# Nanobody mutations against orotate phosphoribosyltransferase, round by round

One tyrosine stands out on this patch of the target: a broad aromatic side chain on a loop, touched by both CDR2 and CDR3 of the binder. It belongs to an orotate phosphoribosyltransferase from Bacillota, an enzyme of pyrimidine nucleotide synthesis. The binder is a nanobody, and both chains are numbered sequentially from their first residue.

Target sequence: MFNQSFTVSYPKNPAINLKVVPGHFTTNHFHTNSYLDLDNLKSSATIARSVAVELAAPYLTDTPADTIVCMEGTEVVGAYLAQELMKKGIAYINQVKDIYVVTPASNVHRKLIFHSNTQELIVNRNIILLVSSISSGITLYGALDCLSYYGGRIVGISALFNAFPERHKHKIHSLFTNVNIPDYQIFSPSECPMCKAGYKLDAIIVHDGYIKIQ

Starting nanobody sequence: QVKLEESGGGSVQTGGSLRLTCAASGRSVNDFNVGWFRQAPGKEREFVSGINVILQMRGYADSVKGRFTISRDNAKNTVDLQMNSLKPEDTAIYYCAAMDPLTRKFEVENILYWGQGTQVTVSS

This is the structural model for those sequences.
């Protein structure tokens, strides 16, 4: 049972769901008791469109947006999100403009950058940041620092999953949270109870899956 | 030696609720992965719910997910199963079970200690 994955469904639309894989996992920054498989939400055109409808809702009437910056393989969702934000409606604020979808590059030190052709889509633009999952916040703050460096204005942050503790600094709109996965936990490597108990690491988490260790 | 004693079984109507308690003696419930199995008439024991103390995760069989909640009380040395929205299909003898905390799967073969069981009957 505990080595078996299980599914968590989005209440408003159960076709939107994620798979939870229990185990001992690591990222570059923390250990966790769960791998969250969000791949279907990012790669299925039908499901990604439904995801975008849910993520667009908080922005439709009051959030002018010029650019969606996509992280962690969210480009398909981002394209549908841009289309949903541009839809026609009496109170819809983005209906008469184009919205660009961009992904930052990485340099050799894995620092986020924008090349010259995309920098003009960031500078003095209203930006919605779209990420796959937020746990420790390290990737989130790295992206926010990058956008600030290039002169972008953050008008929204959206995630498929958000386990970042309650924050007053930034409102994060997400499909899934710790309410949906109450047992999801992260640990610093030095304080990981799974390491202390002798559980070997099962895998390294990457943005499009995991790499088994063994 | 570890002893597991179940309580809280009984009869309820469909849609009712029951709370089962597994009281451990001899050792702490934190020394084990503790859970619940059930056995309906003519069927084999099946996993219902369990707590992995090292992963700090709870697991549920698909048939009970969203209706049952497992919890642990370290001060009382107990593991409880709150059963809501009960159905006739939940009628069974419910067994408390404990296994090694390094063992991840709740399977009959991995169980070190069993309780005596408590009957749950759900009528229409």
């Amino acid at each position: 049972m505990f080595n078996q994955s299980f599914t968590v469904s989005y209440p408003k639309n159960p076709a939107i769901n994620l798979k939870v894989v229990p185990g001992h996992f690591t990222t570059n920054h923390f250990h966790t008791n769960s791998y969250l498989d969000l791949d279907n939400l990012k790669s299925s055109a039908t499901i990604a469109r439904s995801v975008a409808v849910e993520l667009a809702a908080p922005y439709l009437t009051d959030t002018p947006a010029d650019t969606i910056v996509c992280m962690e393989g969210t480009e398909v969702v981002g394209a549908y999100l841009a289309q949903e934000l541009m839809k026609k409606g009496i109170a819809y604020i983005n209906q008469v403009k184009d919205i660009y979808v961009v992904t930052p590059a990485s340099n050799v030190h894995r620092k986020l950058i924008f090349h010259s052709n995309t920098q003009e889509l960031i500078v003095n633009r209203n930006i919605i940041l779209l990420v796959s999952s937020i746990s420790s916040g390290i990737t989130l703050y790295g992206a926010l620092d990058c956008l600030s460096y290039y002169g972008g204005r953050i008008v929204g942050i959206s995630a498929l999953f958000n386990a970042f503790p309650e924050r007053h600094k930034h409102k994060i709109h997400s499909l899934f949270t710790n309410v949906n996965i109450p047992d999801y936990q992260i640990f610093s490597p030095s304080e990981c109870p799974m390491c202390k108990a002798g559980y070997k690491l099962d895998a390294i988490i990457v943005h499009d899956g995991y790499i088994k260790i063994q | 030696q570890v002893k597991l004693e179940e309580s809280g079984g009984g009869s309820v109507q469909t849609g009712g609720s029951l709370r089962l308690t597994c009281a451990a003696s001899g050792r702490s419930v934190n020394d084990f992965n503790v859970g619940w199995f059930r056995q309906a008439p003519g069927k084999e024991r099946e996993f219902v719910s369990g707590i992995n103390v090292i992963l700090q995760m709870r697991g549920y069989a698909d048939s009970v997910k969203g209706r049952f909640t497992i919890s642990r009380d370290n001060a009382k040395n107990t593991v409880d199963l709150q059963m809501n929205s009960l159905k006739p299909e939940d009628t069974a003898i419910y067994y408390c079970a404990a296994m090694d905390p390094l063992t991840r799967k709740f399977e009959v073969e991995n169980i070190l200690y069993w309780g005596q069981g408590t009957q749950v009957t759900v009528s229409s």

That tyrosine is the target's Tyr199. In the starting model, the binder's Ile54 and Leu55 (CDR2) and Leu102 and Arg104 (CDR3) all packed against it, while Asn52 hydrogen-bonded to it. Two acidic target residues flanked this area: Asp183 formed a salt bridge with the binder's Arg58, and Asp202 formed one with Arg104. The target's N-terminal residues, especially Phe2 and Asn3, lay against Asn52 and CDR3.

Both the structures and the binding effects described here are computed, and nothing has been tested at the bench. In each round, mutations were made to the parent sequence, meaning the best design up to that point.

## Round 1: Arg58Lys + Leu102Ile + Phe106Leu

It was through Arg58Lys + Leu102Ile + Phe106Leu that the binder was modified, and its affinity for the target was predicted to fall a long way. The parent sequence stayed as it was. Arg58, in CDR2, had paired with the target's Asp183 through a salt bridge and a backbone hydrogen bond. In CDR3, Leu102 had packed on Tyr199 and Phe106 on Phe2 of the target. The variant could not be placed reliably, so there were no new contacts to compare. Lysine keeps arginine's positive charge, so simple charge loss is not the explanation; the missing aromatic ring at 106 may have contributed, but the three changes cannot be separated.

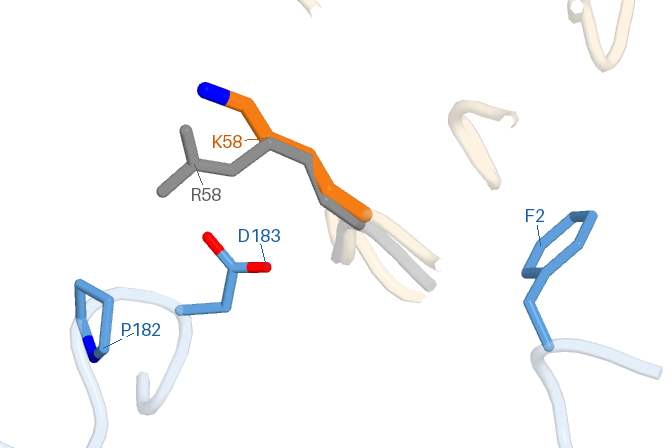
Arg58Lys in close-up, with the old side chain in gray, the new one in orange and the target's Phe2, Pro182 and Asp183 in blue. Throughout, dashed lines are the polar contacts of just the one model drawn; a bond that most other predictions lack is treated as absent in the text.

## Round 2: Leu55His + Arg104Leu + Phe106Leu

Variant Leu55His + Arg104Leu + Phe106Leu was annotated as strongly affinity-lowering by the predictions, and the parent sequence was kept. Leu55 had packed on the target's Gly23, Met194 and Tyr199, with a backbone hydrogen bond to Asn33. Arg104 had packed on Asn3 and Tyr199 and bridged to Asp202, and Phe106 had rested on Phe2. None of this could be traced in the variant, whose position on the target was uncertain. A likely contributor is Arg104Leu, since leucine has no charge to offer Asp202.

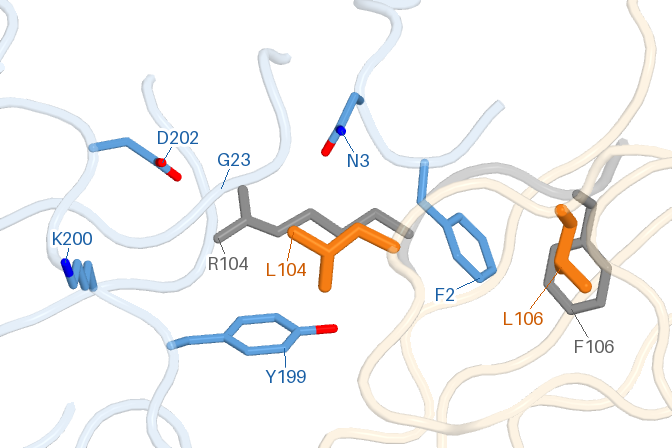
Arg104Leu and Phe106Leu, with the variant laid onto the earlier design's pose, near the target's Phe2, Asn3, Gly23, Tyr199, Lys200 and Asp202.

## Round 3: Leu55Ile + Arg58Gly

Due to Leu55Ile + Arg58Gly, the interaction was expected to be severely undermined, so the parent sequence did not change. Both positions are in CDR2. Leu55 had its packing on the target's Gly23, Met194 and Tyr199, and Arg58 had its salt bridge to Asp183. Again the model gave no dependable placement. Isoleucine is close to leucine in size and greasiness, whereas glycine has no side chain with which to answer Asp183. That makes Arg58Gly the more suspect of the two, though the round did not isolate it.

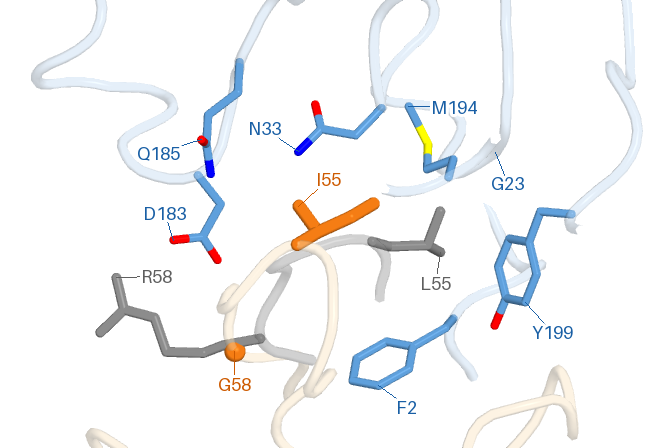
Leu55Ile and Arg58Gly, with the variant laid onto the earlier design's pose, near the target's Phe2, Gly23, Asn33, Asp183, Gln185, Met194 and Tyr199.

## Round 4: Met57Ser

It was through Met57Ser alone that the binder was modified, and its affinity was predicted to drop sharply. The parent sequence carried on unaltered. Met57, in CDR2, had packed on the target's Phe6, Pro22, Asn33 and Asp183. With serine there, the modeled complex was no longer trustworthy enough to read contacts from. Because this was a single mutation, the predicted loss can be assigned to it. Serine is shorter and more polar than methionine, and probably could not fill the same space beside Phe6 and Pro22.

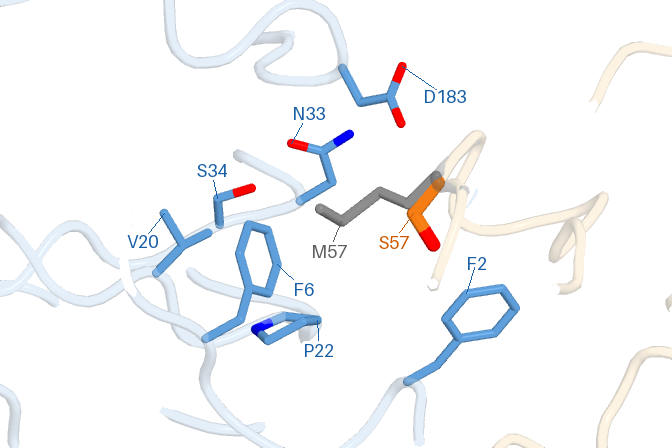
Met57Ser, with the variant laid onto the earlier design's pose, near the target's Phe2, Phe6, Val20, Pro22, Asn33, Ser34 and Asp183.

## Round 5: Gln56Met + Lys105Tyr

Variant Gln56Met + Lys105Tyr was annotated as affinity-enhancing in the computed comparison, and it became the new parent sequence. In CDR2, Gln56 had hydrogen-bonded to the target's Gln185; Met56 gave that up and packed on Phe187 and Pro193 instead. In CDR3, Lys105 had packed on Asn3 only, while Tyr105 reached both Phe2 and Asn3. Leu55 also gained contact with His24, and Asn52 lost its hydrogen bond to Tyr199. Nonpolar and aromatic side chains plausibly suit these target neighbors better, but the round does not show how much each mutation contributed.

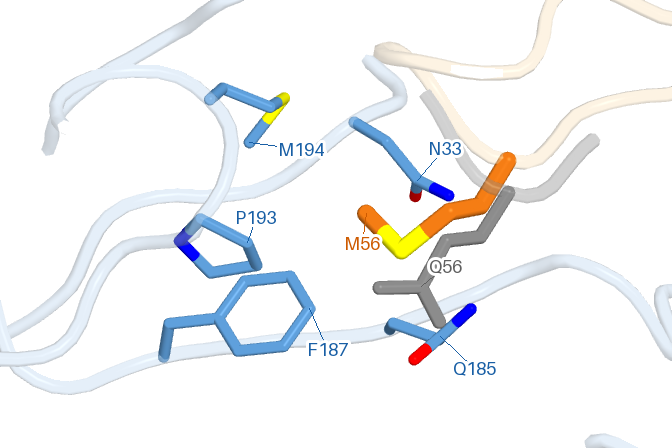
Gln56Met in close-up, near the target's Asn33, Gln185, Phe187, Pro193 and Met194.

## Round 6: Leu102Lys + Thr103Ser + Ile111Val

Due to Leu102Lys + Thr103Ser + Ile111Val, the interaction was expected to be reinforced, and these three mutations joined the parent sequence. Leu102 had packed on the target's Tyr199; Lys102 made only light contact with Ala197 and Gly198. Positions 103 and 111 had no steady contact with the target before or after. Elsewhere, the binder's Asn52 gained a hydrogen bond to Asn3. These contacts do not really explain the predicted gain, and no single mutation can be credited with it.

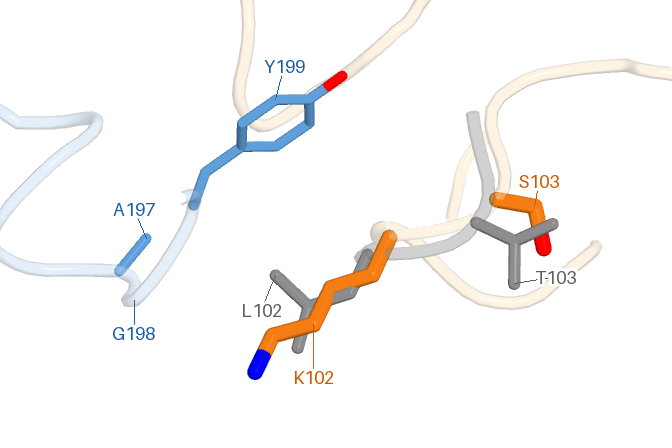
Leu102Lys and Thr103Ser in close-up, near the target's Ala197, Gly198 and Tyr199.

## Round 7: Asn52Trp

It was through Asn52Trp that the binder was modified, and its affinity for the target was predicted to rise. The mutation was carried forward. Asn52, in CDR2, had packed on the target's Phe2 and hydrogen-bonded to Asn3. Trp52 left both and packed on Gln4 and Pro22. Around it, the binder's Phe47 exchanged Met1 and Phe2 for Gln4, and Phe106 came away from Phe2. Lys65 gained a hydrogen bond to Ser9, and Lys102 gained one to the backbone of Gly198. Tryptophan's large aromatic surface probably covers this part of the target better than a small amide does.

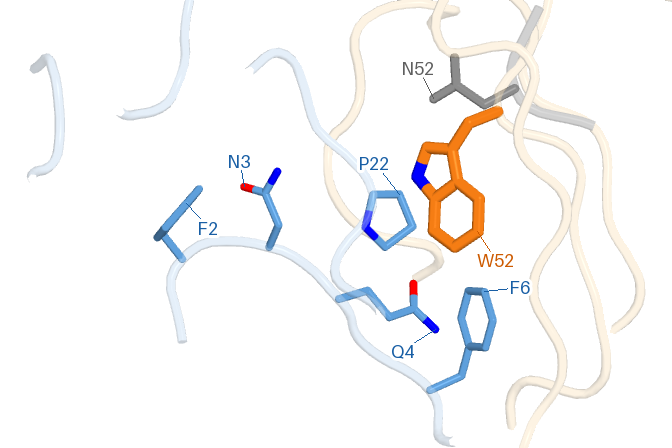
Asn52Trp in close-up, near the target's Phe2, Asn3, Gln4, Phe6 and Pro22.

## Round 8: Met56Leu + Gly59Lys + Phe106Asn

Variant Met56Leu + Gly59Lys + Phe106Asn was annotated as strongly affinity-lowering in the modeling, and the parent sequence was retained. Leu56 still packed on the target's Phe187 but lost Pro193, perhaps because leucine is shorter than methionine. Gly59, also in CDR2, had only grazed Phe6; Lys59 hydrogen-bonded to Gln4 and to its backbone. In CDR3, Phe106 had used its own backbone to hydrogen-bond to Gln4, and Asn106 did so with its side chain. Contacts from Phe47 to Gln4, Leu55 to His24 and Lys65 to Ser9 disappeared. The added hydrogen bonds did not make up for the combined change.

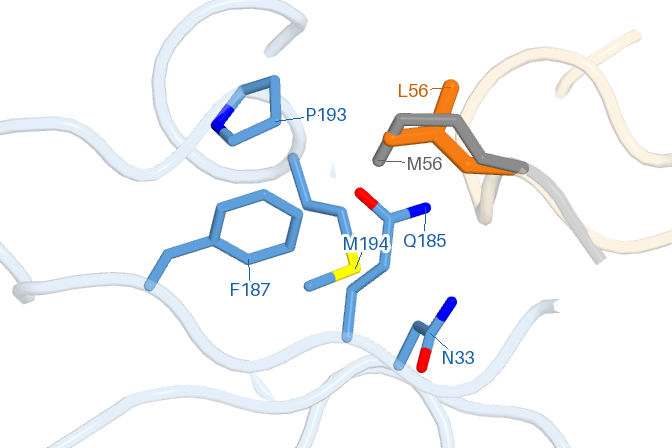
Met56Leu in close-up, near the target's Asn33, Gln185, Phe187, Pro193 and Met194.

## Round 9: Leu55Ser

Due to Leu55Ser, the interaction was expected to be heavily undermined, and the parent sequence stood. Leu55 had packed on the target's Pro22, Gly23, His24, Met194 and Tyr199, with its backbone hydrogen-bonded to Asn33. Ser55 kept that hydrogen bond and the contacts with Pro22 and Gly23, but lost the other three. Hydrogen bonds from Lys65 to Ser9 and from Lys102 to the Gly198 backbone also went, as did the packing of Arg104 on Asn3. As a lone mutation, this points to the leucine side chain itself: serine is probably too small and polar to replace it.

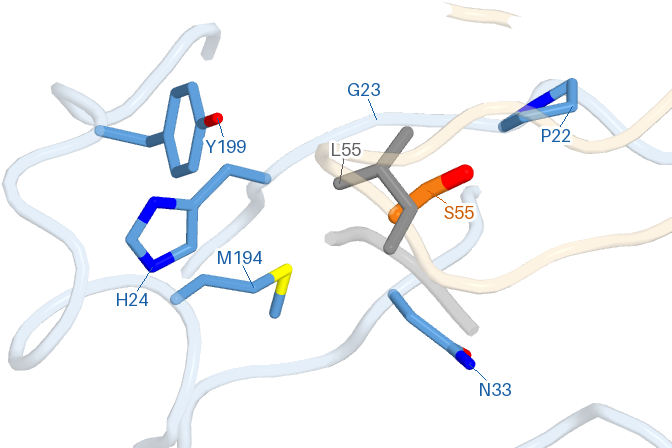
Leu55Ser in close-up, near the target's Pro22, Gly23, His24, Asn33, Met194 and Tyr199.

## Round 10: Ile54Asn + Leu55Ile + Phe106Leu

It was through Ile54Asn + Leu55Ile + Phe106Leu that the binder was modified, and its affinity was predicted to fall steeply. The parent sequence was left alone. Ile54, in CDR2, had packed on the target's Met194, Ala197 and Tyr199; Asn54 kept only Tyr199. Ile55 lost His24 but held its other contacts, and Leu106 kept the backbone hydrogen bond to Gln4 while also packing on that residue. Lys65 and Lys102 lost their hydrogen bonds, and Lys102 its packing on Tyr199. A polar asparagine beside Met194 and Ala197 is a reasonable suspect, though not an isolated one.

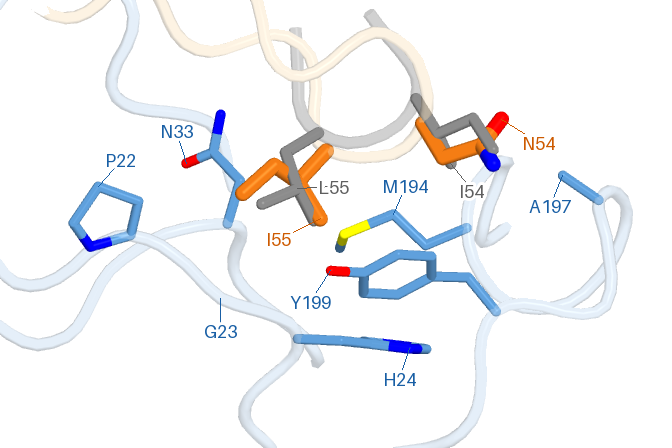
Ile54Asn and Leu55Ile in close-up, near the target's Pro22, Gly23, His24, Asn33, Met194, Ala197 and Tyr199.

## Round 11: Ile54Leu + Arg58Pro + Tyr105His

Variant Ile54Leu + Arg58Pro + Tyr105His was annotated as strongly affinity-lowering by prediction, so the parent sequence remained in place. Leu54 lost the target's Met194 but kept Ala197 and Tyr199. Pro58 packed on Phe6 and Asp183, without the salt bridge or backbone hydrogen bond that Arg58 had made to Asp183. Tyr105 had packed on Asn3 and Gln4 and hydrogen-bonded to the backbone of Phe2; His105 had only a hydrogen bond to the backbone of Met1. New contacts from Trp52, Met57 and Tyr60 did not offset the rest. Proline's lack of charge opposite Asp183 probably mattered, in a share that cannot be measured here.

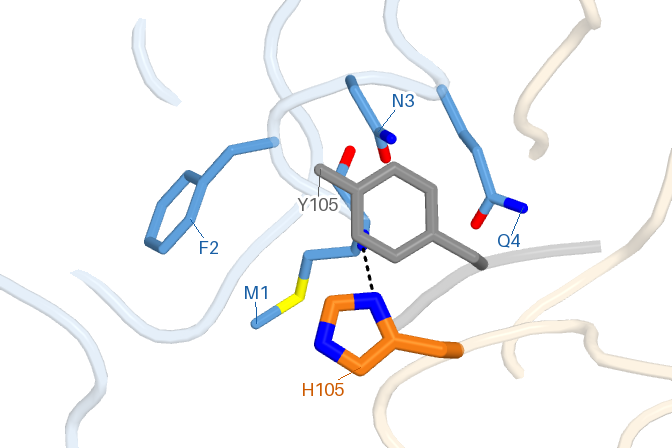
Tyr105His in close-up, near the target's Met1, Phe2, Asn3 and Gln4.

## Round 12: Arg104Tyr

Due to Arg104Tyr, the interaction was expected to be profoundly undermined, and the parent sequence was not replaced. By now Arg104, in CDR3, packed on the target's Asn3 and Tyr199, hydrogen-bonded to Tyr199 and to the backbone of Lys200, and bridged to Asp202. Tyr104 packed on Phe2, Tyr199 and Asp202 and still hydrogen-bonded to Asp202. What it could not supply was a positive charge, which is the likeliest reason for the predicted loss from this single mutation.

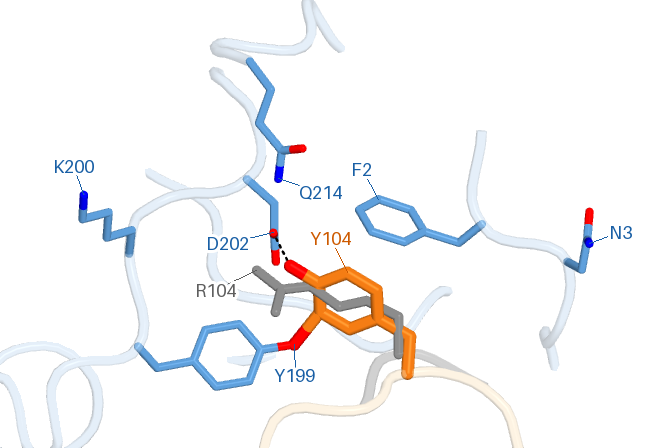
Arg104Tyr in close-up, near the target's Phe2, Asn3, Tyr199, Lys200, Asp202 and Gln214.

## Round 13: Ile54Val + Arg104Phe + Tyr105Arg

It was through Ile54Val + Arg104Phe + Tyr105Arg that the binder was modified, and its affinity was predicted to fall far below that of the parent sequence, which was kept. Val54 held all three of isoleucine's target contacts: Met194, Ala197 and Tyr199. Phe104 moved to Met1 and Phe2, abandoning Tyr199, Lys200 and Asp202. Arg105 packed only on Met1. The arginine now at 105 did not recover the salt bridge to Asp202, so loss of charge at 104 is again the plainest inference, with Tyr105Arg a possible partner in the loss.

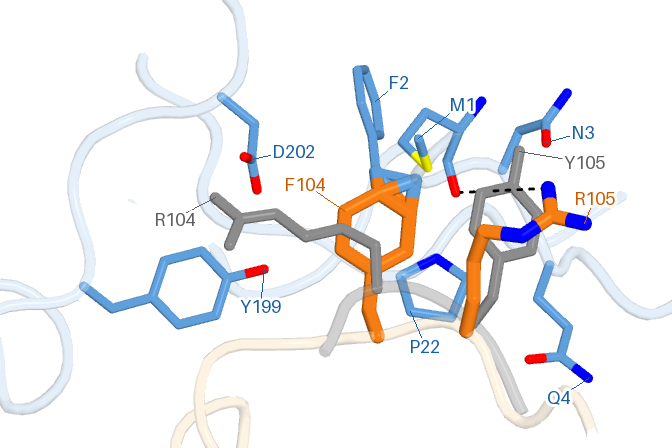
Arg104Phe and Tyr105Arg in close-up, near the target's Met1, Phe2, Asn3, Gln4, Pro22, Tyr199 and Asp202.

## Round 14: Leu55Pro + Arg104Gly

Variant Leu55Pro + Arg104Gly was annotated as strongly affinity-lowering in the computed ranking, and the parent sequence was unchanged. Pro55 packed on the target's Pro22, Gly23 and Asn33 and kept the backbone hydrogen bond to Asn33, but lost His24, Met194 and Tyr199. Gly104 retained only a backbone-to-backbone hydrogen bond, with Gln4. Glycine cannot supply the charge that faced Asp202, and that probably added to the lost packing at 55.

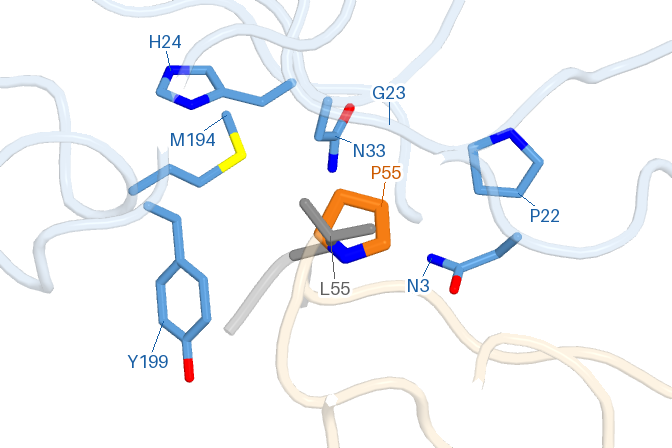
Leu55Pro in close-up, near the target's Asn3, Pro22, Gly23, His24, Asn33, Met194 and Tyr199.

## Round 15: Arg58Lys + Lys102Asn + Ser103Asp

Due to Arg58Lys + Lys102Asn + Ser103Asp, the interaction was expected to be undermined, clearly but less drastically than by a wholesale loss of binding. The parent sequence was kept. Lys58 preserved the salt bridge and backbone hydrogen bond to the target's Asp183, losing only the packing on it. Lys102 had hydrogen-bonded to the backbone of Gly198 and packed on Tyr199; Asn102 merely brushed both. Asp103, like Ser103, made slight contact with Tyr199. Asparagine's shorter side chain may explain the weaker contact at 102, but the three effects remain entangled.

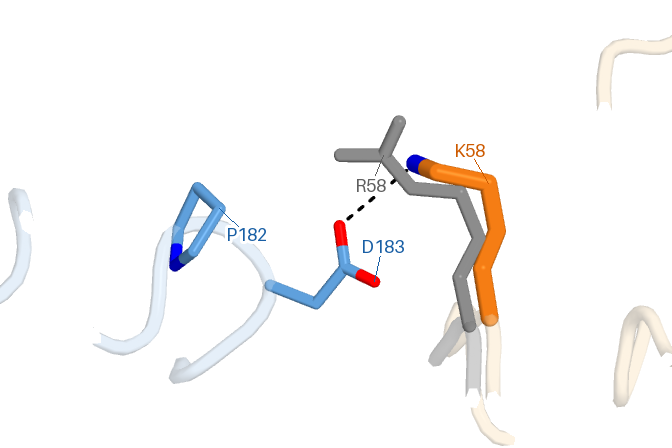
Arg58Lys in close-up, near the target's Pro182 and Asp183.

## The resulting design

The best design overall was the parent sequence established in round 7. It carries Asn52Trp, Gln56Met, Leu102Lys, Thr103Ser, Lys105Tyr and Ile111Val, and is predicted to bind far better than the starting nanobody.

Final nanobody sequence: QVKLEESGGGSVQTGGSLRLTCAASGRSVNDFNVGWFRQAPGKEREFVSGIWVILMMRGYADSVKGRFTISRDNAKNTVDLQMNSLKPEDTAIYYCAAMDPKSRYFEVENVLYWGQGTQVTVSS

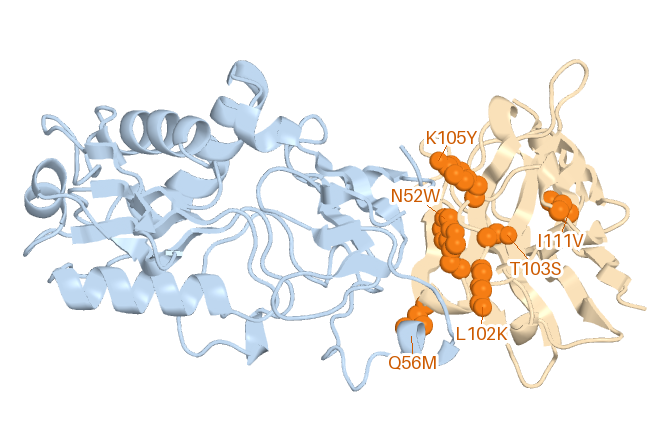
The whole final complex, with the target in pale blue, the binder in pale orange and the side chains that differ from the start shown as orange spheres.

## What this target wants from a binder

The predictions favor a nonpolar CDR2 ridge set between two positive charges. Leucine at 55 and methionine at 57 have the firmest support, because serine alone at either position was predicted to be very costly. At 55, keeping the backbone hydrogen bond to the target's Asn33 was not enough. Isoleucine at 54 fits the surface formed by Met194, Ala197 and Tyr199; asparagine, leucine and valine there all appeared in losing combinations, but valine kept every contact and may not have been at fault.

At 52, tryptophan was favored over asparagine in a clean comparison, which suggests that broad aromatic cover over Gln4 and Pro22 is useful. Methionine at 56 and tyrosine at 105 were favored over glutamine and lysine as a pair, so their separate worth is unknown.

The target's two aspartates call for positive charge. Arginine at 104, facing Asp202, is the better supported: tyrosine alone was predicted to be far worse, and leucine, phenylalanine and glycine all sat in failing combinations. Arginine at 58, facing Asp183, is also favored, though it was never tested alone. Lysine kept that salt bridge in round 15, so its cost is uncertain.

Lysine at 102 can reach the Gly198 backbone, but it arrived with two other mutations. Phenylalanine at 106 was never replaced in isolation, so keeping it is simply the cautious choice.

The things to avoid are small or polar residues at 55 and 57, and uncharged ones at 104. Nor should a new hydrogen bond be assumed to repay lost packing or a lost salt bridge: several variants gained one and were still predicted to bind much less well.